Engineer: The target is ATPase P from Pandoraea: MLYIDIPGFGELSLEHIVLDFNGTLGRNGVVLPGVTPLLHVLSRDALLHVVAGDVYGDIAERAKDLPVHLVSLHGAEQGVMKADYVRHLGAPRVAAIGNGRNDVDMFNAARLSIAVIGHEGAASEAIAAADIVTSLIHSALKLFLYPDRAVATLATATSQPLMNRNMLD

The starting minibinder is: DDDDDDDDDDFDADNAPNRRRFLRQYRRIVKRLSKTGGDGNFSGYLTFPMPSGGTSRWTVIFNRASLRRFRRQIREALRRR

Predicted starting complex, target first:
């Protein structure tokens, strides 16, 4: 479990990280360079879920080495389905990461939401709904390895430096 | 049903009553698929009523290399309140 105490924002006890694949983790069905090692480190303390539409028939092969629960969405209401997935996991214990308009509902449901402005950009509605915006997925994932960055971004009161937290290296 | 899914006294301010039910359904699918043999990718379904009415279905996709890790992670998550 990832624990982050953010004065003015609240205490986070995150059991799950839910990630959209296209435009967030990967491009054209391929995971971006440098992402896989970060996922392996994070998987020690959180359950990682990748939600994807069935766009390419080979996403399971592309994700075979990733330490993630791969979830394929079927149907027209993918935004609603992502939010329902977050709620069923236990929304107070979920962080959600995405870039698109179909991520807005899961951002509103999750305890923490991160919009990623990657190579394809990010929808303005996703940016507006998110708690944090990062320029790359690597920076979003690193927030959980270096929680002082999330505290610096979201705290609204004078915070004490995090002392002796067992930060992932 | 297991004893660990009954009357959980943990505070749940956001009313997430389905967390344990969801994780148990997920675990049962992963456990069943790990016993079926074969190689390559496996899939199972999670089916739940939607707030707007009707049902949603998520296809959970596994490969054999990761099934043991996922079973362990889900079991550990279920031990937490």
């Amino acid at each position: 479990m990832l624990y982050i105490d953010i004065p003015g924002f609240g205490e986070l006890s995150l059991e799950h990280i839910v990630l959209d694949f296209n435009g967030t983790l990967g491009r054209n069905g391929v995971v971006l360079p440098g992402v896989t090692p970060l996922l392996h480190v994070l998987s020690r303390d959180a359950l990682l879920h990748v939600v994807a539409g069935d766009v390419y028939g080979d996403i399971a092969e592309r994700a075979k080495d990733l330490p993630v629960h791969l979830v394929s969405l079927h149907g027209a209401e993918q935004g609603v389905m992502k939010a329902d997935y977050v709620r069923h996991l236990g929304a107070p214990r979920v962080a959600a990461i995405g870039n698109g308009r179909n991520d807005v509902d899961m951002f509103n449901a999750a305890r923490l939401s991160i919009a990623v402005i990657g190579h394809e950009g990010a929808a303005s509605e996703a940016i507006a709904a998110a708690d944090i915006v990062t320029s790359l997925i690597h920076s979003a994932l690193k927030l959980f390895l270096y929680p002082d960055r999330a505290v610096a971004t979201l705290a609204t009161a004078t915070s004490q430096p995090l002392m002796n937290r067992n930060m992932l290296d | 049903d297991d004893d660990d899914d009954d009357d959980d006294d943990d505070f749940d301010a956001d009313n997430a009553p389905n967390r344990r039910r969801f994780l148990r359904q997920y675990r049962r699918i992963v456990k069943r698929l790990s016993k079926t043999g074969g190689d390559g990718n496996f899939s199972g379904y999670l089916t739940f009523p939607m707030p707007s009415g009707g049902t949603s279905r998520w296809t959970v996709i596994f490969n054999r290399a990761s099934l043991r890790r996922f079973r362990r992670q889900i079991r550990e998550a279920l031990r937490r309140r």

Analyst: Every gain, loss or lack of change discussed here is a computed estimate, as is every structure, and none is a measurement.

Engineer: What does R to K at position 19, in the binder's second helix, do?

Analyst: It is predicted to be deleterious. R19 forms a salt bridge with target E15 and rests against L89 and G90, while the mutant has no reliable pose. Lysine keeps the charge, so arginine's reach or broad guanidinium group probably matters.

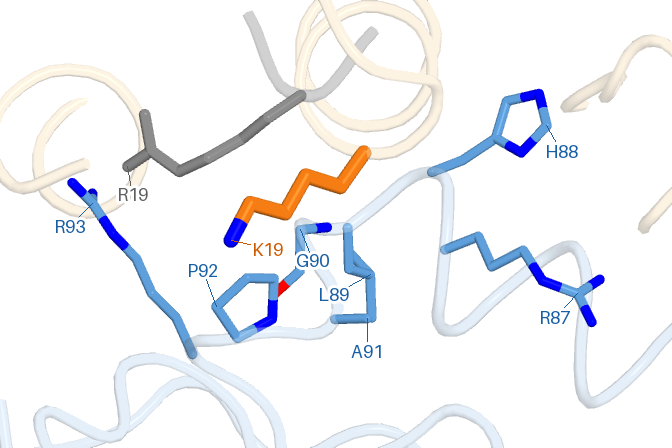
R to K at position 19, overlaid on the earlier pose near target L89, G90 and R93, with the old side chain gray, the new orange and target residues blue. Dashes in these pictures mark polar contacts in a single prediction; the text counts only contacts that most of the models share.

Engineer: And L to R at position 23, in the same helix?

Analyst: The prediction is again deleterious. L23 only grazes target H16, yet arginine leaves the binder's placement uncertain. So faint a contact hardly explains that; leucine may support the binder's own fold.

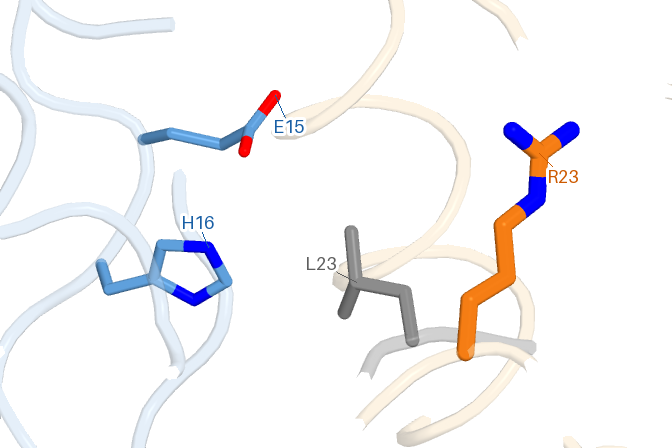
L to R at position 23, overlaid on the earlier pose near target E15 and H16.

Engineer: How about W to Y at position 58, in the second strand?

Analyst: This is predicted to be beneficial, and the mutant becomes the incumbent. Tryptophan sits against target V71, L73, D84 and Y85 and hydrogen-bonds to the M81 backbone. Tyrosine trades D84 packing for M81 and adds a bond to the Y85 backbone. A smaller ring with a hydroxyl seems to fit better, although binder P51 and I74 each lose a contact.

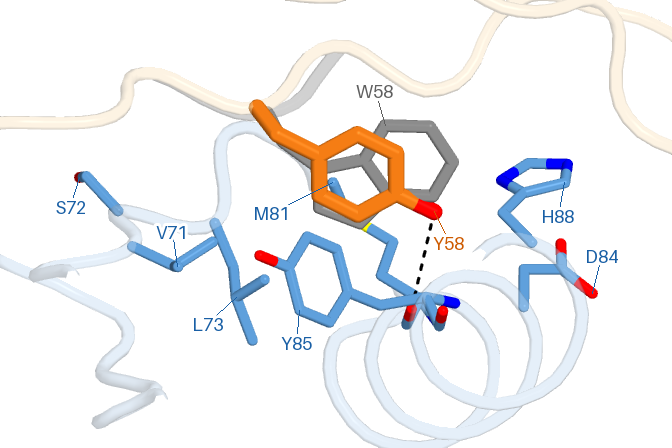
W to Y at position 58, with target V71, L73, M81, D84 and Y85.

Engineer: What about F to W at position 22 together with M to Y at position 50?

Analyst: The pair comes out neutral in the prediction and is not kept. In the second helix, F22 lies against target Y85, H88 and L89. Tryptophan gives up H88 but reaches H16 and H49 and hydrogen-bonds to Y85. Position 50, in the first strand, only skims target D84 either way.

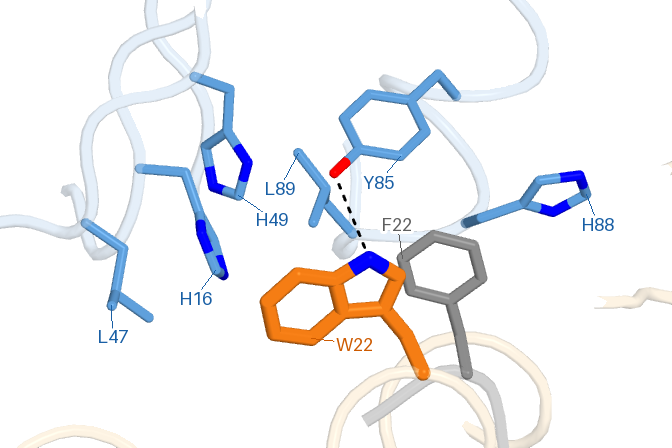
F to W at position 22, with target H16, H49, Y85, H88 and L89.

Engineer: And N to P at position 63, in a loop?

Analyst: A neutral effect is predicted, so asparagine stays. Its hydrogen bonds to the backbone of target K64 and L66 give way to glancing contacts, and binder Y26 loses its bond to target H69. This design appears to tolerate those losses.

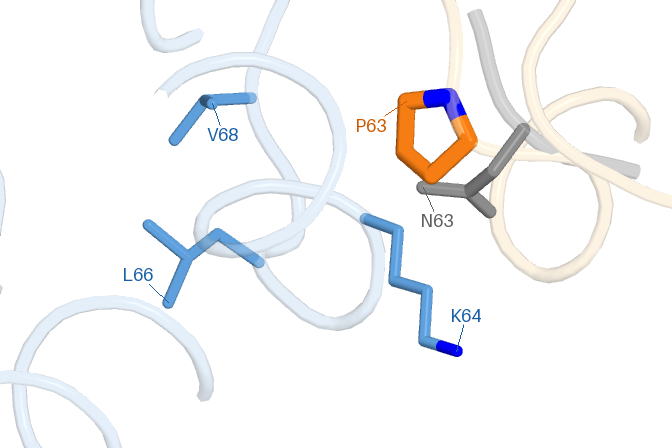
N to P at position 63, with target K64, L66 and V68.

Engineer: What happens with Q to M at position 73, in the third helix?

Analyst: That is predicted to be deleterious. Glutamine hydrogen-bonds to the backbone of target S43 and packs against L47. Methionine touches S43, A46 and L47 but cannot donate that bond. The loss seems to outweigh the extra packing, even with binder R69 now bonding to S43.

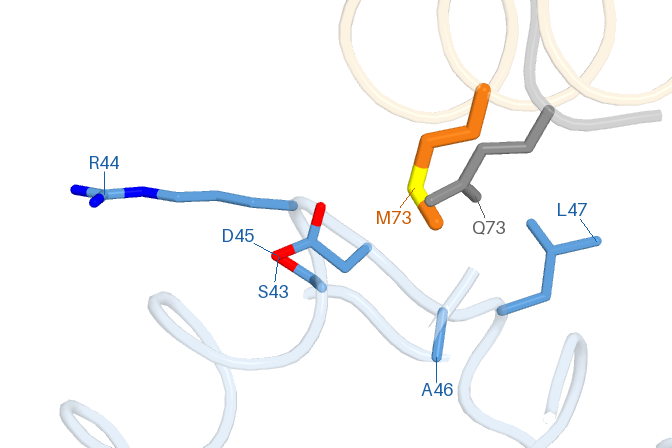
Q to M at position 73, with target S43, A46 and L47.

Engineer: Suppose the mutation is L to N at position 23?

Analyst: It is predicted to be strongly deleterious. Leucine's light touch on target H16 again gives way to an unreliable pose. Since both a charged and an uncharged polar replacement fare badly, the position probably needs hydrophobic character, perhaps to steady the helix.

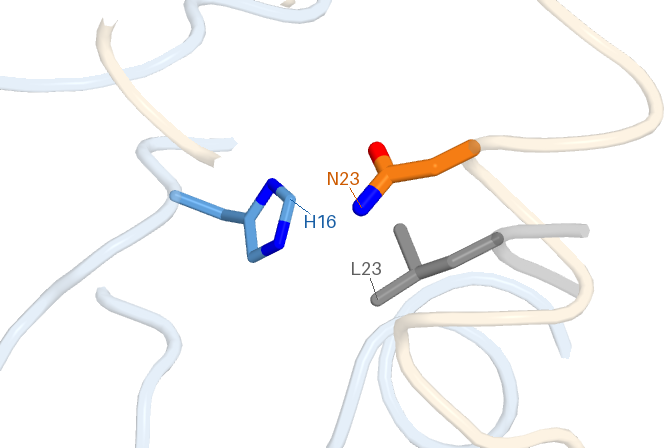
L to N at position 23, beside target H16.

Engineer: And F to V at position 70, in the third helix?

Analyst: Neutral is the prediction, and the incumbent stands. Phenylalanine covers target P67, V68 and H69, whereas valine reaches only H69. The ring's wider coverage appears dispensable.

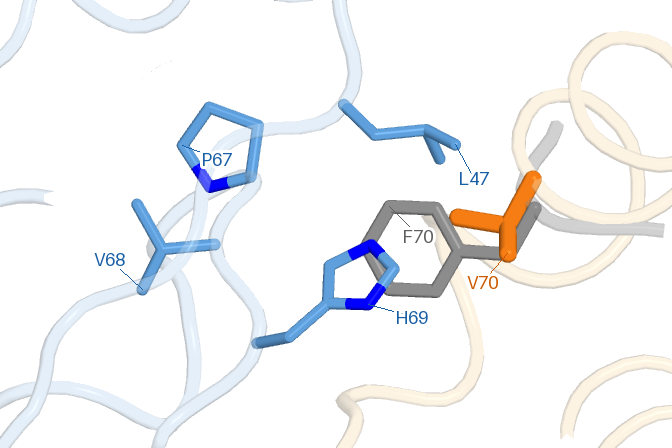
F to V at position 70, with target P67, V68 and H69.

Engineer: What if Y to A at position 26 accompanies Y to H at position 58?

Analyst: Together they are predicted to be deleterious. In the second helix, Y26 packs against target H49 and H69 and hydrogen-bonds to H69 and Y85; alanine holds no lasting contact. Histidine at 58 retains Y85 packing and bonds to target H88, but loses V71, L73, M81 and both backbone bonds. Either loss of aromatic surface could be responsible.

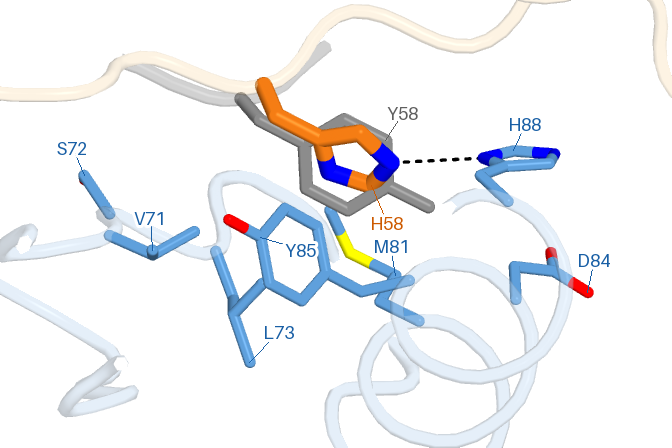
Y to H at position 58, with target V71, L73, M81, Y85 and H88.

Engineer: How does Q to V at position 73 fare?

Analyst: It is predicted to be deleterious. Valine touches target E15 and L47 but lacks the bond to S43. The binder also shifts, and its R19 loses the E15 salt bridge. As with methionine, this suggests that glutamine's amide is useful here.

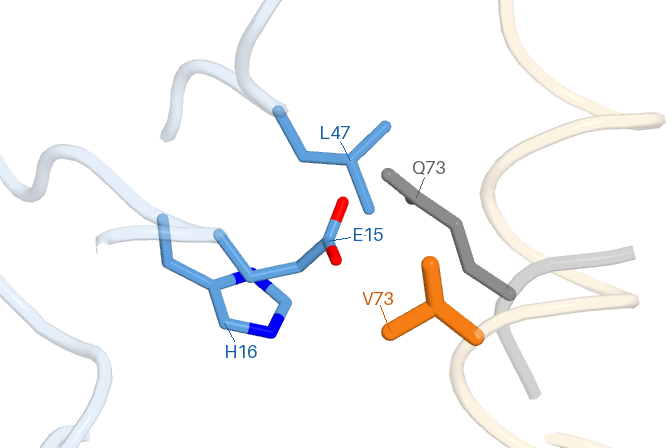
Q to V at position 73, with the old binder overlaid on the new pose near target E15, H16 and L47.

Engineer: And S to V at position 56 with V to I at position 60, both in the second strand?

Analyst: The combination is predicted to be beneficial and becomes the incumbent. Position 56 swaps a faint contact with target D84 for one with M81, while position 60 stays against V71. Binder P17 now meets target R87 and H88, and binder A77 meets E15. Valine and isoleucine both suit strands and may seat this one better, but neither mutation can be credited alone.

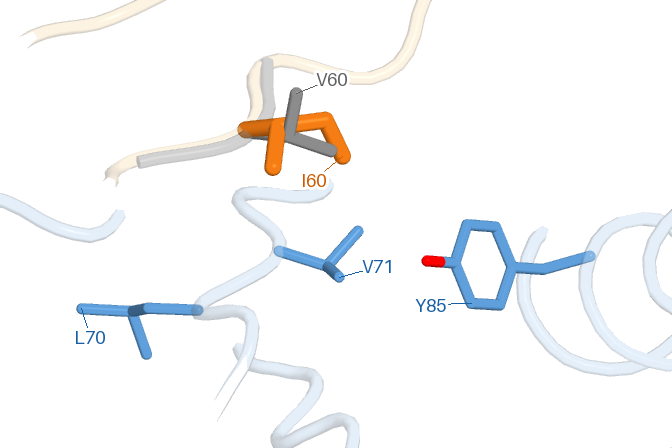
V to I at position 60, with target L70, V71 and Y85.

Engineer: What does N to P at position 63 do on this incumbent?

Analyst: Here the predicted effect is deleterious. Proline still touches target K64 but cannot hydrogen-bond to its backbone, and the P17 contact with R87 and the A77 contact with E15 disappear. The same mutation was neutral earlier, so its cost apparently depends on the surrounding design.

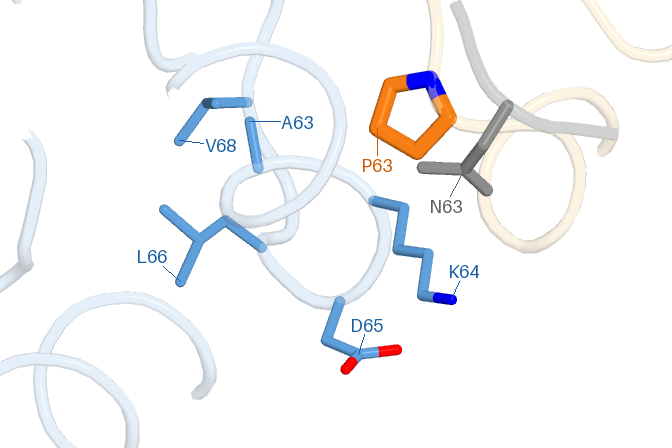
N to P at position 63, with target K64, L66 and V68.

Engineer: And R to G at position 80, near the binder's C-terminus?

Analyst: That mutation is predicted to be deleterious. Arginine lies against target M1 and forms a salt bridge with E15, while glycine merely brushes R93. Losing the charge pair and the packing is the likely cost.

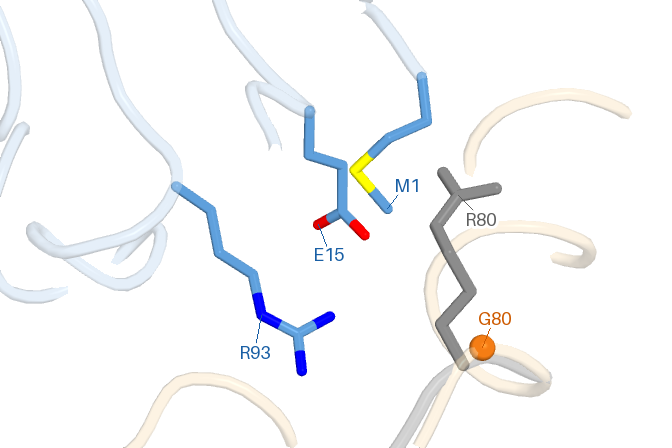
R to G at position 80, with target M1, E15 and R93.

Engineer: What about N to E at position 18 plus I to F at position 61?

Analyst: The pair is predicted to be deleterious. In the second helix, glutamate turns a marginal contact with target H88 into packing and a hydrogen bond. In the second strand, phenylalanine keeps isoleucine's V55 packing and L70 backbone pairing, and adds A60 and S72. Binder P17 loses target R87 and H88, but the contacts don't clearly explain the result or single out either mutation.

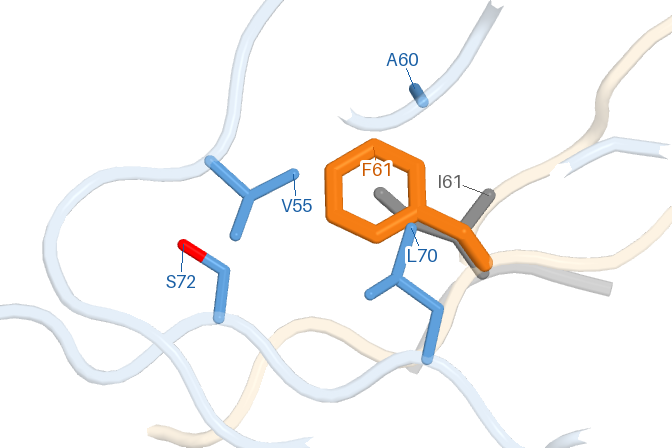
I to F at position 61, with target V55, A60, L70 and S72.

Engineer: And N to V at position 18 alone?

Analyst: This one is predicted to be beneficial and is kept. Valine packs against target H88, which asparagine scarcely reached. Binder Y58 gains packing and a hydrogen bond there too, and Q73 bonds to target H69. These gains seem to outweigh the loss of P17's contacts and Y58's bond to M81.

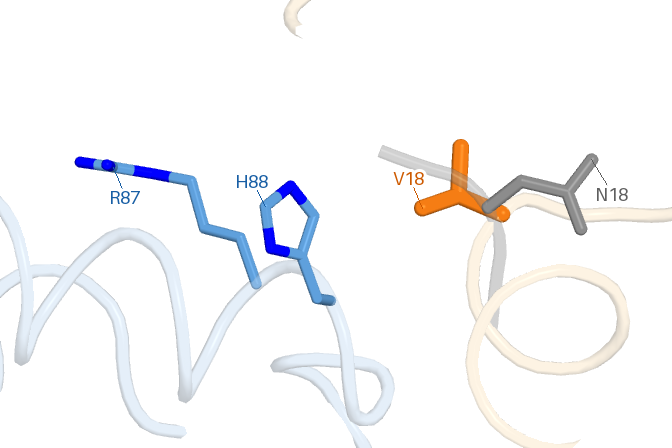
N to V at position 18, with target R87 and H88.

Engineer: Which design is best overall?

Analyst: The one carrying V18, V56, Y58 and I60, which is predicted to be far better than the start and has a confidently modelled interface: DDDDDDDDDDFDADNAPVRRRFLRQYRRIVKRLSKTGGDGNFSGYLTFPMPSGGTVRYTIIFNRASLRRFRRQIREALRRR

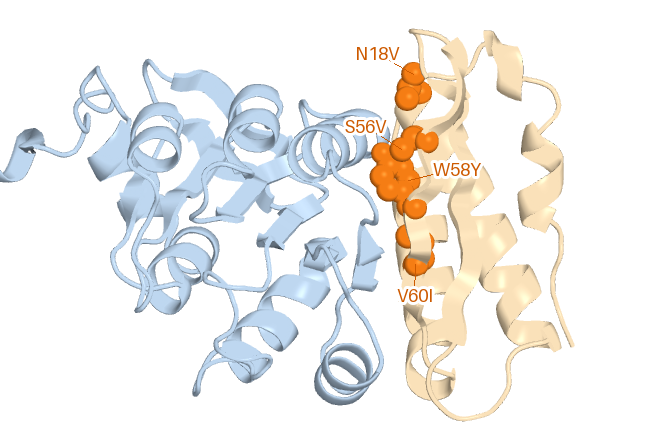
The whole final complex, with the target pale blue, the binder pale orange and side chains differing from the start as orange spheres.

Engineer: What does this target want from a binder?

Analyst: The predictions favor a strand whose positions 59 and 61 pair with the backbone of target S72 and L70, with branched hydrophobic residues at 56 and 60, supported only as a pair. Around target Y85 and H88, they favor tyrosine at 58, valine at 18 and an aromatic ring at 22. Binder Y26 meets target H69, arginines at 19 and 80 pair with E15, and amides at 63 and 73 bond to the target backbone.

They disfavor polar residues at 23, nonpolar ones at 73, lysine at 19, glycine at 80, removing both tyrosines at 26 and 58, and, in the later design, proline at 63. Extra contacts alone do not ensure a predicted gain.